Side-chain changes in an antibody Fv against a ubiquitin-like domain

The surface covered by this Fv is a stretch of strands, a short helix and nearby loops on a ubiquitin-like domain-containing protein from Rhizophagus irregularis. It mixes exposed tyrosines and aliphatic side chains with scattered charges. All structures and changes in binding described here came from computation, not measurement.

Target: MYLISVPNLPPVFSVHIEASSLYFLYKANVTVDTTIELLLKCFQAHVKDVFDYKFNCAGQDLQSTDTLKNLGLKEGDYIQAVRIPFKLYVKM

Starting Fv: VH: QVQLVQSGAEVKKPGSSVKVSCKAFGGSSNLIIVSWVRQAPGQGLEWMGRILPDDGTTNYAQKFQGRVTLIADKSTNTAYMELSSLRSEDTAVYYCAGVFQLSDDDPKLIWGQGTMVTVSS VL: DIQMTQSPSSLSASVGDRVTITCRASQGIYTELAWYQQKPEKAPKSLIYAADILESGVPSRFSGSGSGTDFTLTISSLQPEDFATYYCQQALILPYTFGGGTKVEIK

Predicted starting complex, target first:
Amino acid sequence: MYLISVPNLPPVFSVHIEASSLYFLYKANVTVDTTIELLLKCFQAHVKDVFDYKFNCAGQDLQSTDTLKNLGLKEGDYIQAVRIPFKLYVKM
Amino acid sequence: QVQLVQSGAEVKKPGSSVKVSCKAFGGSSNLIIVSWVRQAPGQGLEWMGRILPDDGTTNYAQKFQGRVTLIADKSTNTAYMELSSLRSEDTAVYYCAGVFQLSDDDPKLIWGQGTMVTVSS
Amino acid sequence: DIQMTQSPSSLSASVGDRVTITCRASQGIYTELAWYQQKPEKAPKSLIYAADILESGVPSRFSGSGSGTDFTLTISSLQPEDFATYYCQQALILPYTFGGGTKVEIK
């Protein structure tokens, strides 16, 4: 079997997803190409409550198409998971 | 019950350092965040920084960057706060506050009893 | 840093009164806000997290509300043990800053 040189895949690193007012902390393994959309889906699948969440970094709402690359996030950095307003989940 | 017990009161000279310990007691504990907060006499609460014991990650308030060092020792369930180059305005009660994750229970925030540090010549 | 402005800085109230304390953030913090009670020479005690969720064991006369920048702690019927200083804290952007405190006194 011959080794085929695969183009350099982005390194895997860890970021923290914190819902600090709920005392939750999750460590996520990501690459610079990971999108916020994918990361949020993984987080919501992990959190088994009725709330929807969105991600915020340093006071800025993150867009679903953002990548960790264009956000400049590095090993050990934080993303805040915040609840979407309480009244919205009651209508589901 | 889970509790945080801090080391005893200290009197220090200006220019020296202090190291306050914060030990977790009470069965199996999963201490995930340790924060340090101080309160000068007659003043409000001031956030200093926090440490994640699992991997040693720290975050410091800019005011204390370069003077504060937070350490966590998972083997002894103890966190430490070291503050260097002490000044008289560092006279305060220093609190640790820990977030505990218990099995399927909601996480809890527990405060230590506080450690008085007095800086005088 | 996010500034947290509490008002009033102090108030006087009688047992049985409805007491309202406000906390304003210098920018939106969603519901990333906690309330603490502190009695003299004691460590703070956690009352409310996530703006409106009571900590276990906290009496139901305490309630929290608000989102964005404006938050309220309410004590529906003040009891003798409620005379204390109350602090808010934002938990969205490091450093997790506290409000200046509101002292609730007997009158």
């Amino acid at each position: 079997m011959y080794l085929i040189s695969v183009p350099n895949l982005p390194p895997v690193f860890s970021v923290h997803i914190e819902a600090s007012s709920l005392y939750f902390l999750y460590k996520a393994n990501v690459t610079v190409d990971t999108t916020i959309e994918l990361l949020l889906k993984c987080f919501q699948a992990h959190v088994k409550d009725v709330f929807d969440y969105k991600f915020n970094c340093a006071g800025q709402d993150l867009q679903s198409t953002d990548t960790l690359k264009n956000l400049g996030l590095k090993e050990g950095d934080y993303i805040q998971a915040v609840r979407i307003p309480f009244k919205l989940y009651v209508k589901m | 019950q889970v509790q945080l017990v801090q080391s005893g009161a200290e009197v220090k000279k200006p220019g020296s350092s202090v190291k306050v310990s914060c030990k977790a007691f009470g069965g199996s504990s999963n201490l995930i965040i340790v924060s340090w907060v101080r309160q000068a006499p007659g003043q409000g609460l001031e956030w200093m920084g926090r440490i994640l014991p699992d991997d040693g990650t720290t975050n410091y308030a800019q005011k204390f960057q370069g003077r504060v060092t937070l350490i966590a020792d998972k083997s002894t369930n103890t966190a430490y706060m070291e503050l260097s180059s002490l000044r008289s305005e560092d006279t305060a009660v220093y609190y640790c506050a820990g977030v505990f994750q218990l099995s399927d229970d909601d996480p809890k925030l527990i405060w230590g009893q506080g450690t008085m540090v007095t800086v005088s010549s | 840093d996010i500034q947290m402005t509490q008002s009033p800085s102090s108030l006087s109230a009688s047992v049985g009164d409805r007491v309202t304390i406000t906390c304003r953030a210098s920018q939106g913090i969603y519901t990333e806000l906690a309330w603490y009670q502190q009695k003299p020479e004691k460590a703070p005690k956690s009352l409310i997290y996530a703006a409106d969720i009571l900590e276990s064991g906290v009496p139901s006369r305490f309630s929290g509300s608000g989102s964005g920048t404006d938050f309220t702690l309410t004590i529906s019927s003040l009891q003798p043990e409620d005379f204390a200083t109350y602090y808010c804290q934002q938990a969205l952007i490091l450093p997790y800053t506290f409000g200046g405190g509101t002292k609730v006194e007997i009158k």

Binder residues carry HC (heavy chain) or LC (light chain) and are numbered sequentially along each chain; all other residues are the target's. Each variant was built from, and compared with, the best design so far, called the working design.

1. LC L92K, in CDR-L3, caused a large decrease in predicted affinity. The leucine had rested against Gln80, whereas the lysine variant could not be placed reliably on the target. A charge may be poorly tolerated at this spot, though no contacts were available to confirm that.

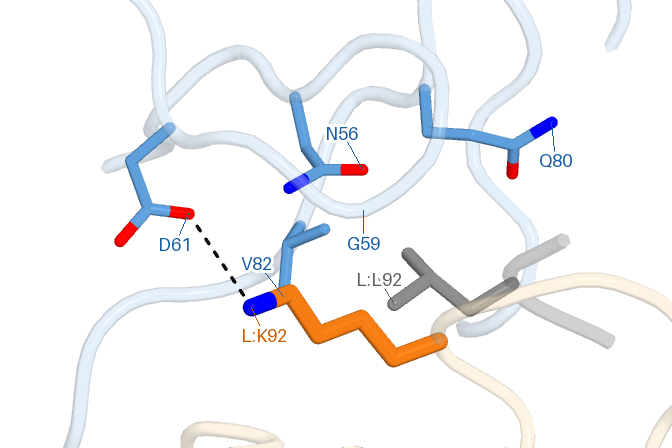
LC L92K near Asn56, Gln80 and Val82, with the old side chain gray, the new one orange and target residues blue. Each close-up shows one of several predicted models, with close polar atoms joined by dashes; the description keeps to bonds found in a majority of the models.

2. Predicted affinity increased with HC I32R/LC Y49R. In CDR-H1, the isoleucine had only grazed Tyr23 and Leu25, while the longer arginine hydrogen-bonded to the Leu25 backbone. At LC framework position 49, arginine kept the tyrosine's contact with Tyr23 but gave up its packing against Ser21 and Leu22. The new hydrogen bond may have helped, but neither substitution was tested alone. Both entered the working design.

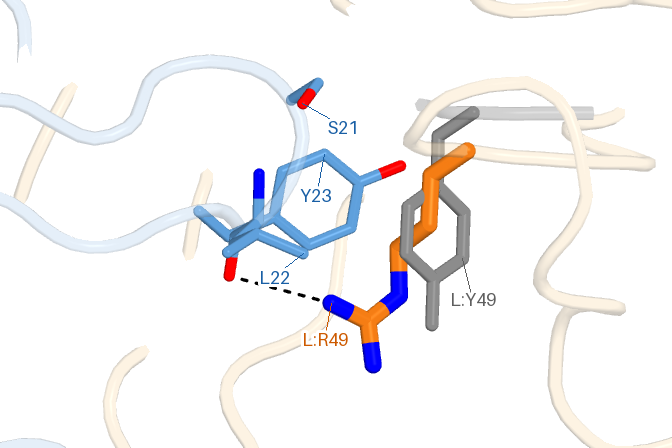
LC Y49R beside Ser21, Leu22 and Tyr23.

3. HC T57S, in CDR-H2, increased predicted affinity and was kept. Threonine had leaned against Tyr78; serine hydrogen-bonded to it instead, while HC Asn59 lost its own bond to that tyrosine. Removing the methyl group perhaps let the hydroxyl settle more comfortably.

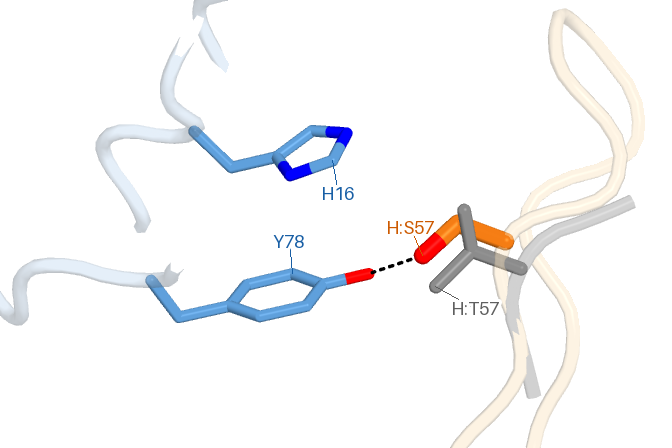
HC T57S with His16 and Tyr78.

4. With LC E32Q/A91Y, predicted affinity decreased sharply, and no dependable binding arrangement emerged. Glu32 of LC, in CDR-L1, had hydrogen-bonded to the side chain and backbone of Ser21 and touched Val82. LC Ala91, in CDR-L3, had bonded to Ser20 through its backbone. A bulky ring may not fit so near the helix, or neutral glutamine may be a weaker acceptor than glutamate.

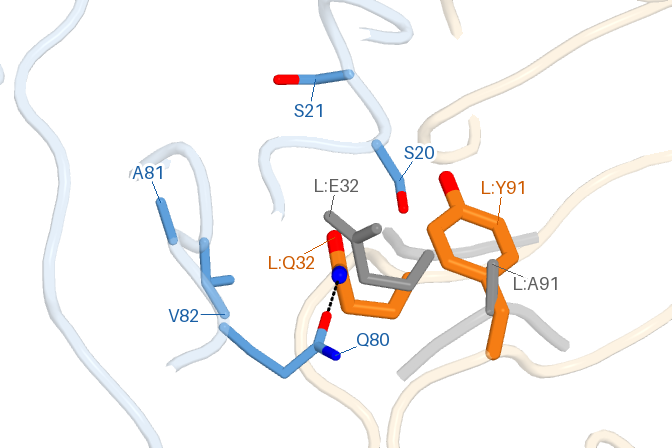
LC E32Q/A91Y near Ser20, Ser21 and Val82.

5. HC L52V left predicted affinity essentially unchanged. This CDR-H2 leucine had spanned His16, Leu25 and Tyr78, and the shorter valine reached only Leu25. The extra reach apparently mattered little, but the working design retained leucine.

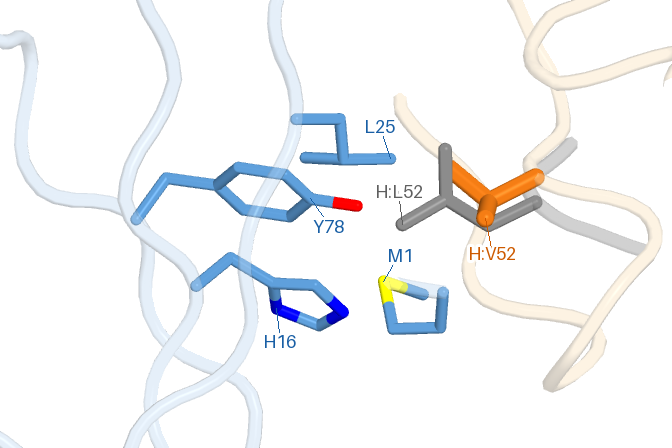
HC L52V among His16, Leu25 and Tyr78.

6. A steep decrease in predicted affinity followed HC R50M/LC I53L. In CDR-H2, methionine lay against Tyr78 but could not replace the arginine's salt bridge with Glu18, and HC Ser57 lost its bond to Tyr78. New packing by LC Leu94 and LC Tyr96 did not compensate. Since LC position 53, in CDR-L2, only brushed the target with either residue, the missing charge pair was the likelier cause.

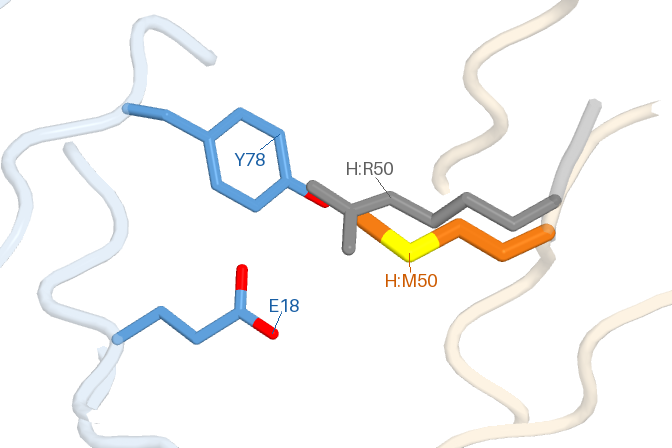
HC R50M with Glu18 and Tyr78.

7. LC T31Y/L92A decreased predicted affinity substantially. In CDR-L1, tyrosine replaced a faint contact with Ser21 by packing along Arg83, Ile84 and Pro85, and LC Glu32 gained a bond to the Arg83 backbone. Alanine, however, scarcely reached Gln80, which the leucine had covered. That loss may have outweighed the added surface, although the tyrosine could also have been unfavorable.

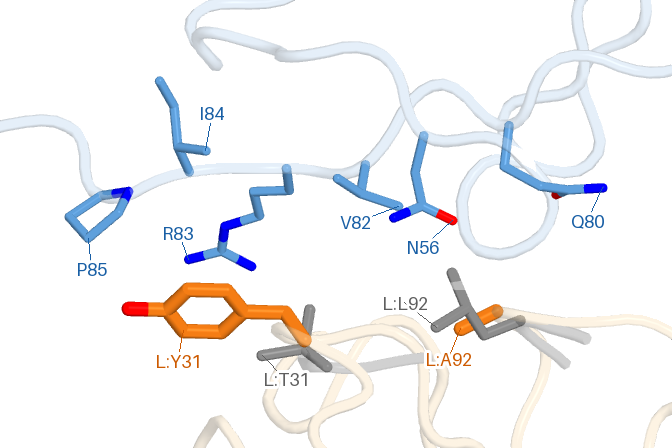
LC T31Y/L92A with Gln80, Arg83, Ile84 and Pro85.

8. HC S57R/LC R49V lowered predicted affinity. The new HC arginine traded serine's bond to Tyr78 for one to the Gly76 backbone, and lay against both residues. Valine still touched Tyr23 but lacked the bond that LC Arg49 was by then making to the Leu22 backbone. LC Glu55 also let go of Tyr23, and LC Ala50 stopped packing against Ser21, so a loosened hold around the helix may have contributed.

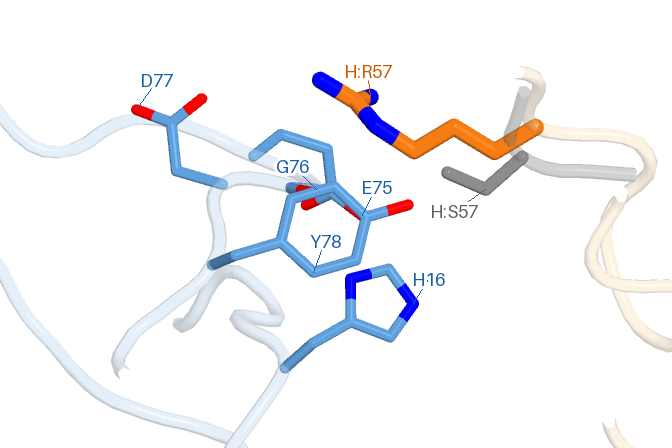
HC S57R near Gly76 and Tyr78.

9. For HC R32H/S57G, predicted affinity decreased. Histidine preserved the arginine's packing and backbone hydrogen bond at Leu25, whereas glycine lost the Tyr78 bond and made no lasting contact. That points tentatively to position 57, where glycine could also have made the loop more flexible.

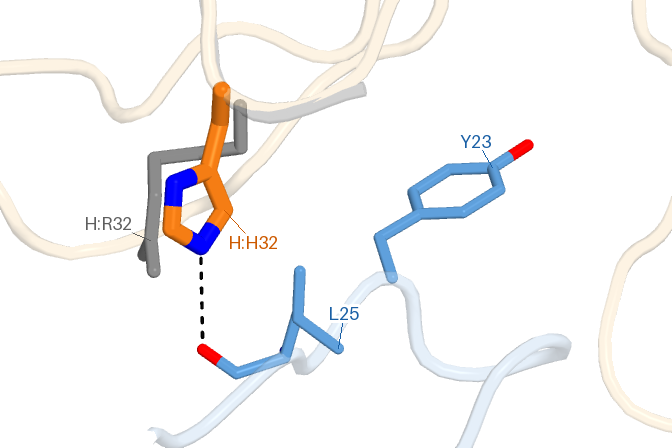
HC R32H beside Tyr23 and Leu25.

10. LC R49I/L92S brought a large decrease in predicted affinity. Isoleucine sat against Leu22 and Tyr23 but had no side-chain donor for the Leu22 backbone, and packing by LC Ala50 and LC Glu55 fell away again. Serine, like alanine before it, hardly reached Gln80. Either site, or both, could have been responsible.

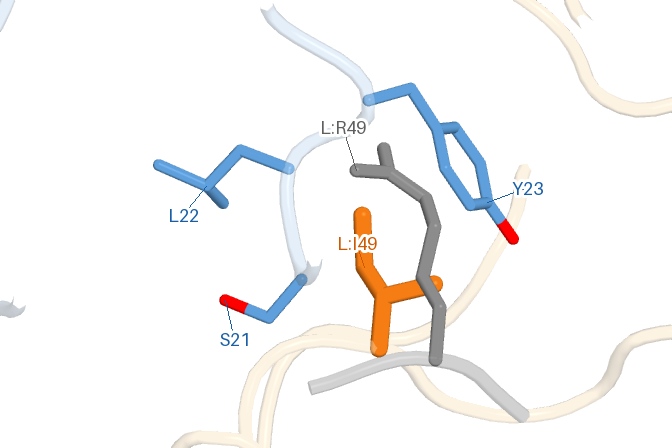
LC R49I with Ser21, Leu22 and Tyr23.

11. Predicted affinity decreased with HC R50K/LC I53V. Lysine maintained the Glu18 salt bridge and added contact with Tyr78, while valine, like isoleucine, stayed at the fringe near Arg83. The contacts did not explain the decline. It was milder than in the methionine variant, consistent with a useful positive charge at HC position 50.

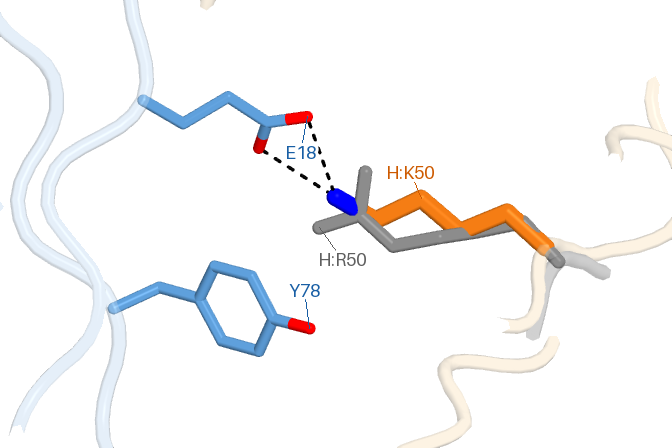
HC R50K with Glu18 and Tyr78.

12. HC D55E/LC Y30W raised predicted affinity. In CDR-H2, glutamate preserved the aspartate's hydrogen bond to His16 and salt bridge with Lys27. In CDR-L1, tryptophan kept the tyrosine's packing against Lys54 and Val82 and its bond to Asp61, and now also lay against Asp61. LC Ile53 gained contact with Phe51, while bonds from HC Ser57 to Tyr78 and LC Tyr96 to Gln80 disappeared. The broader ring is a plausible but unisolated contributor. Both substitutions joined the working design.

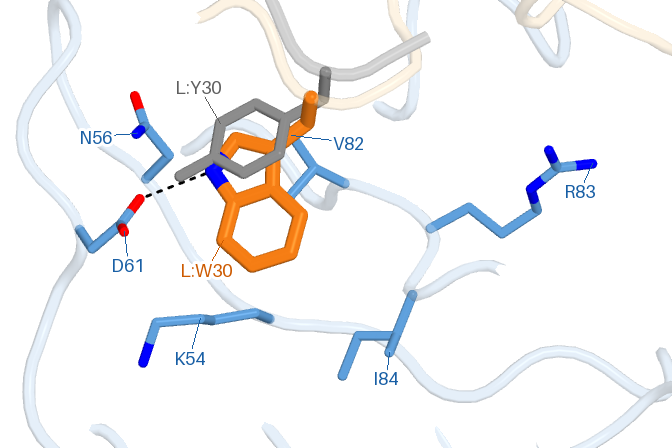
LC Y30W among Lys54, Asp61 and Val82.

13. HC N30F/LC W30T decreased predicted affinity markedly. In CDR-H1, phenylalanine lost the asparagine's hydrogen bond to Tyr2 and found no stable partner, and HC Gln101 lost its bonds to Tyr2 and Leu25. Threonine retained only Val82 from the tryptophan's patch, abandoning Lys54 and Asp61. Both chains thus gave up contacts, and both losses may have counted.

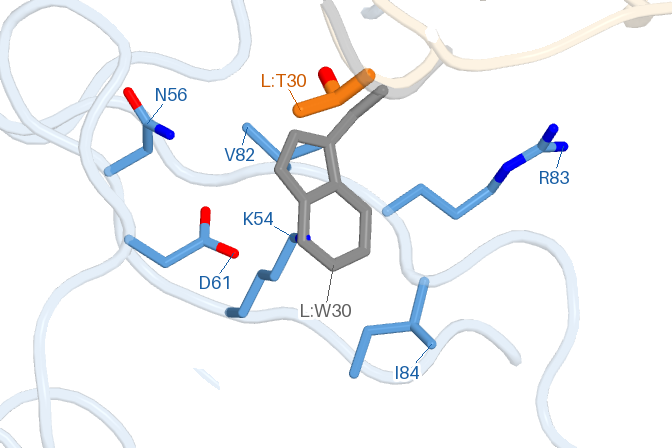
LC W30T near Lys54, Asp61 and Val82.

14. Predicted affinity dropped a long way with LC R49L/D52T. Leucine touched Tyr23, as arginine had, but threonine in CDR-L2 broke the aspartate's salt bridge with Arg83. LC Ala50 also lost its packing against Ser21, as with the other aliphatic residues at position 49. The broken charge pair was a likely factor, and a new bond from LC Ser46 to Tyr23 did not offset the losses.

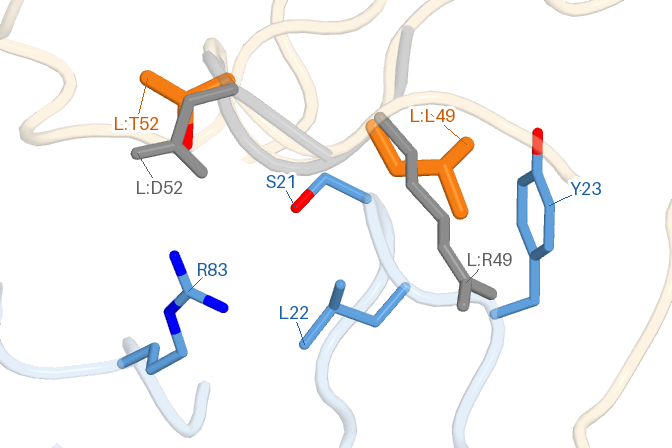
LC R49L/D52T with Tyr23 and Arg83.

15. LC L92F decreased predicted affinity. Phenylalanine retained the leucine's contacts with Asn56 and Gln80 and extended to Gly59 and Val82. Across the interface, though, HC Asn30 and HC Gln101 lost their bonds to Tyr2, and HC Arg32 stopped packing against Leu25. The larger ring may have shifted the Fv at the heavy chain's expense.

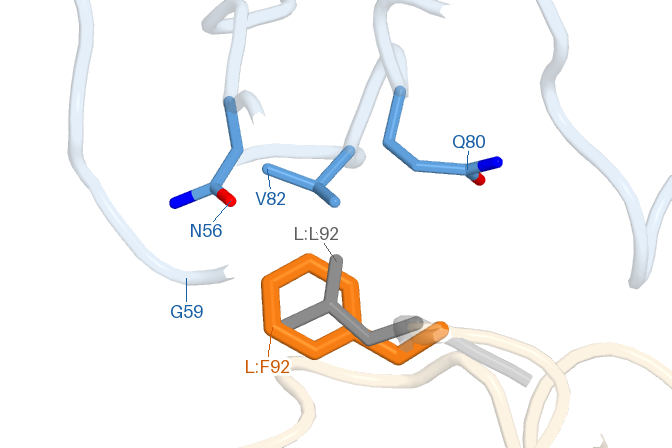
LC L92F among Asn56, Gly59, Gln80 and Val82.

16. HC K108V, in CDR-H3, also produced a decrease in predicted affinity. Lysine and valine each only skimmed Tyr23, so local contacts offered no explanation. The same heavy-chain contacts with Tyr2 and Leu25 vanished as in variant 15, suggesting an indirect effect, perhaps on loop shape.

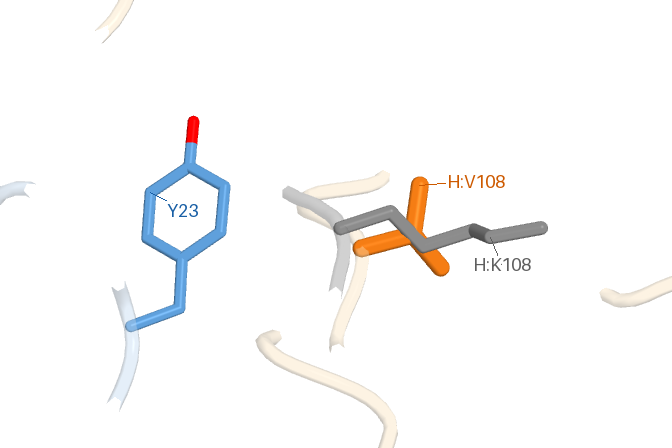
HC K108V beside Tyr23.

The best design overall was variant 12, carrying HC I32R/D55E/T57S and LC Y30W/Y49R. Its predicted affinity was far higher than that of the starting Fv, and its interface was modelled with confidence.

Final Fv: VH: QVQLVQSGAEVKKPGSSVKVSCKAFGGSSNLRIVSWVRQAPGQGLEWMGRILPDEGSTNYAQKFQGRVTLIADKSTNTAYMELSSLRSEDTAVYYCAGVFQLSDDDPKLIWGQGTMVTVSS VL: DIQMTQSPSSLSASVGDRVTITCRASQGIWTELAWYQQKPEKAPKSLIRAADILESGVPSRFSGSGSGTDFTLTISSLQPEDFATYYCQQALILPYTFGGGTKVEIK

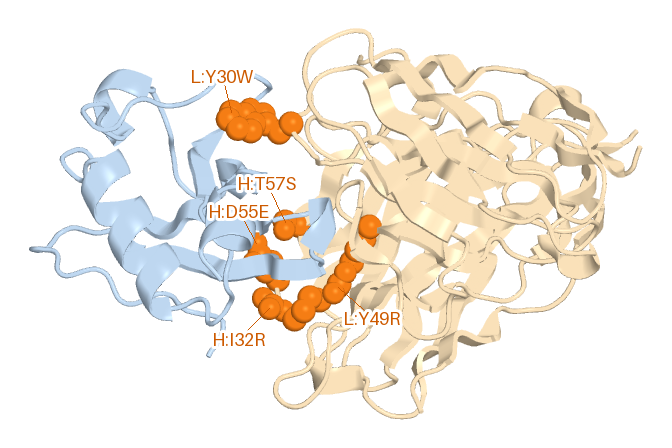
The final complex, with the target pale blue, the binder pale orange and side chains that differ from the start as orange spheres.

The predictions favor a binder that complements the target's charges: arginine at HC 50 for Glu18, an acid at HC 55 for Lys27 and His16, and aspartate at LC 52 for Arg83. They also favor a large aromatic hydrogen-bond donor at LC 30, over Lys54, Asp61 and Val82. Around Ser20 to Tyr23, the preferred set is LC Glu32, a small LC Ala91 and LC Arg49. On the heavy chain, it is Asn30 toward Tyr2, Arg32 toward the Leu25 backbone and serine at 57. Many of these preferences rest on paired substitutions and remain inferences.

The clearest single-site preference is leucine at LC 92, beside Gln80, where lysine and phenylalanine each lowered predicted affinity and smaller residues appeared only in much poorer variants. HC 52 tolerates leucine or valine. The predictions argue against breaking salt bridges, putting aliphatic residues at LC 49, changing HC Lys108 to valine, or adding local bulk at the cost of the heavy chain's hold on Tyr2 and Leu25.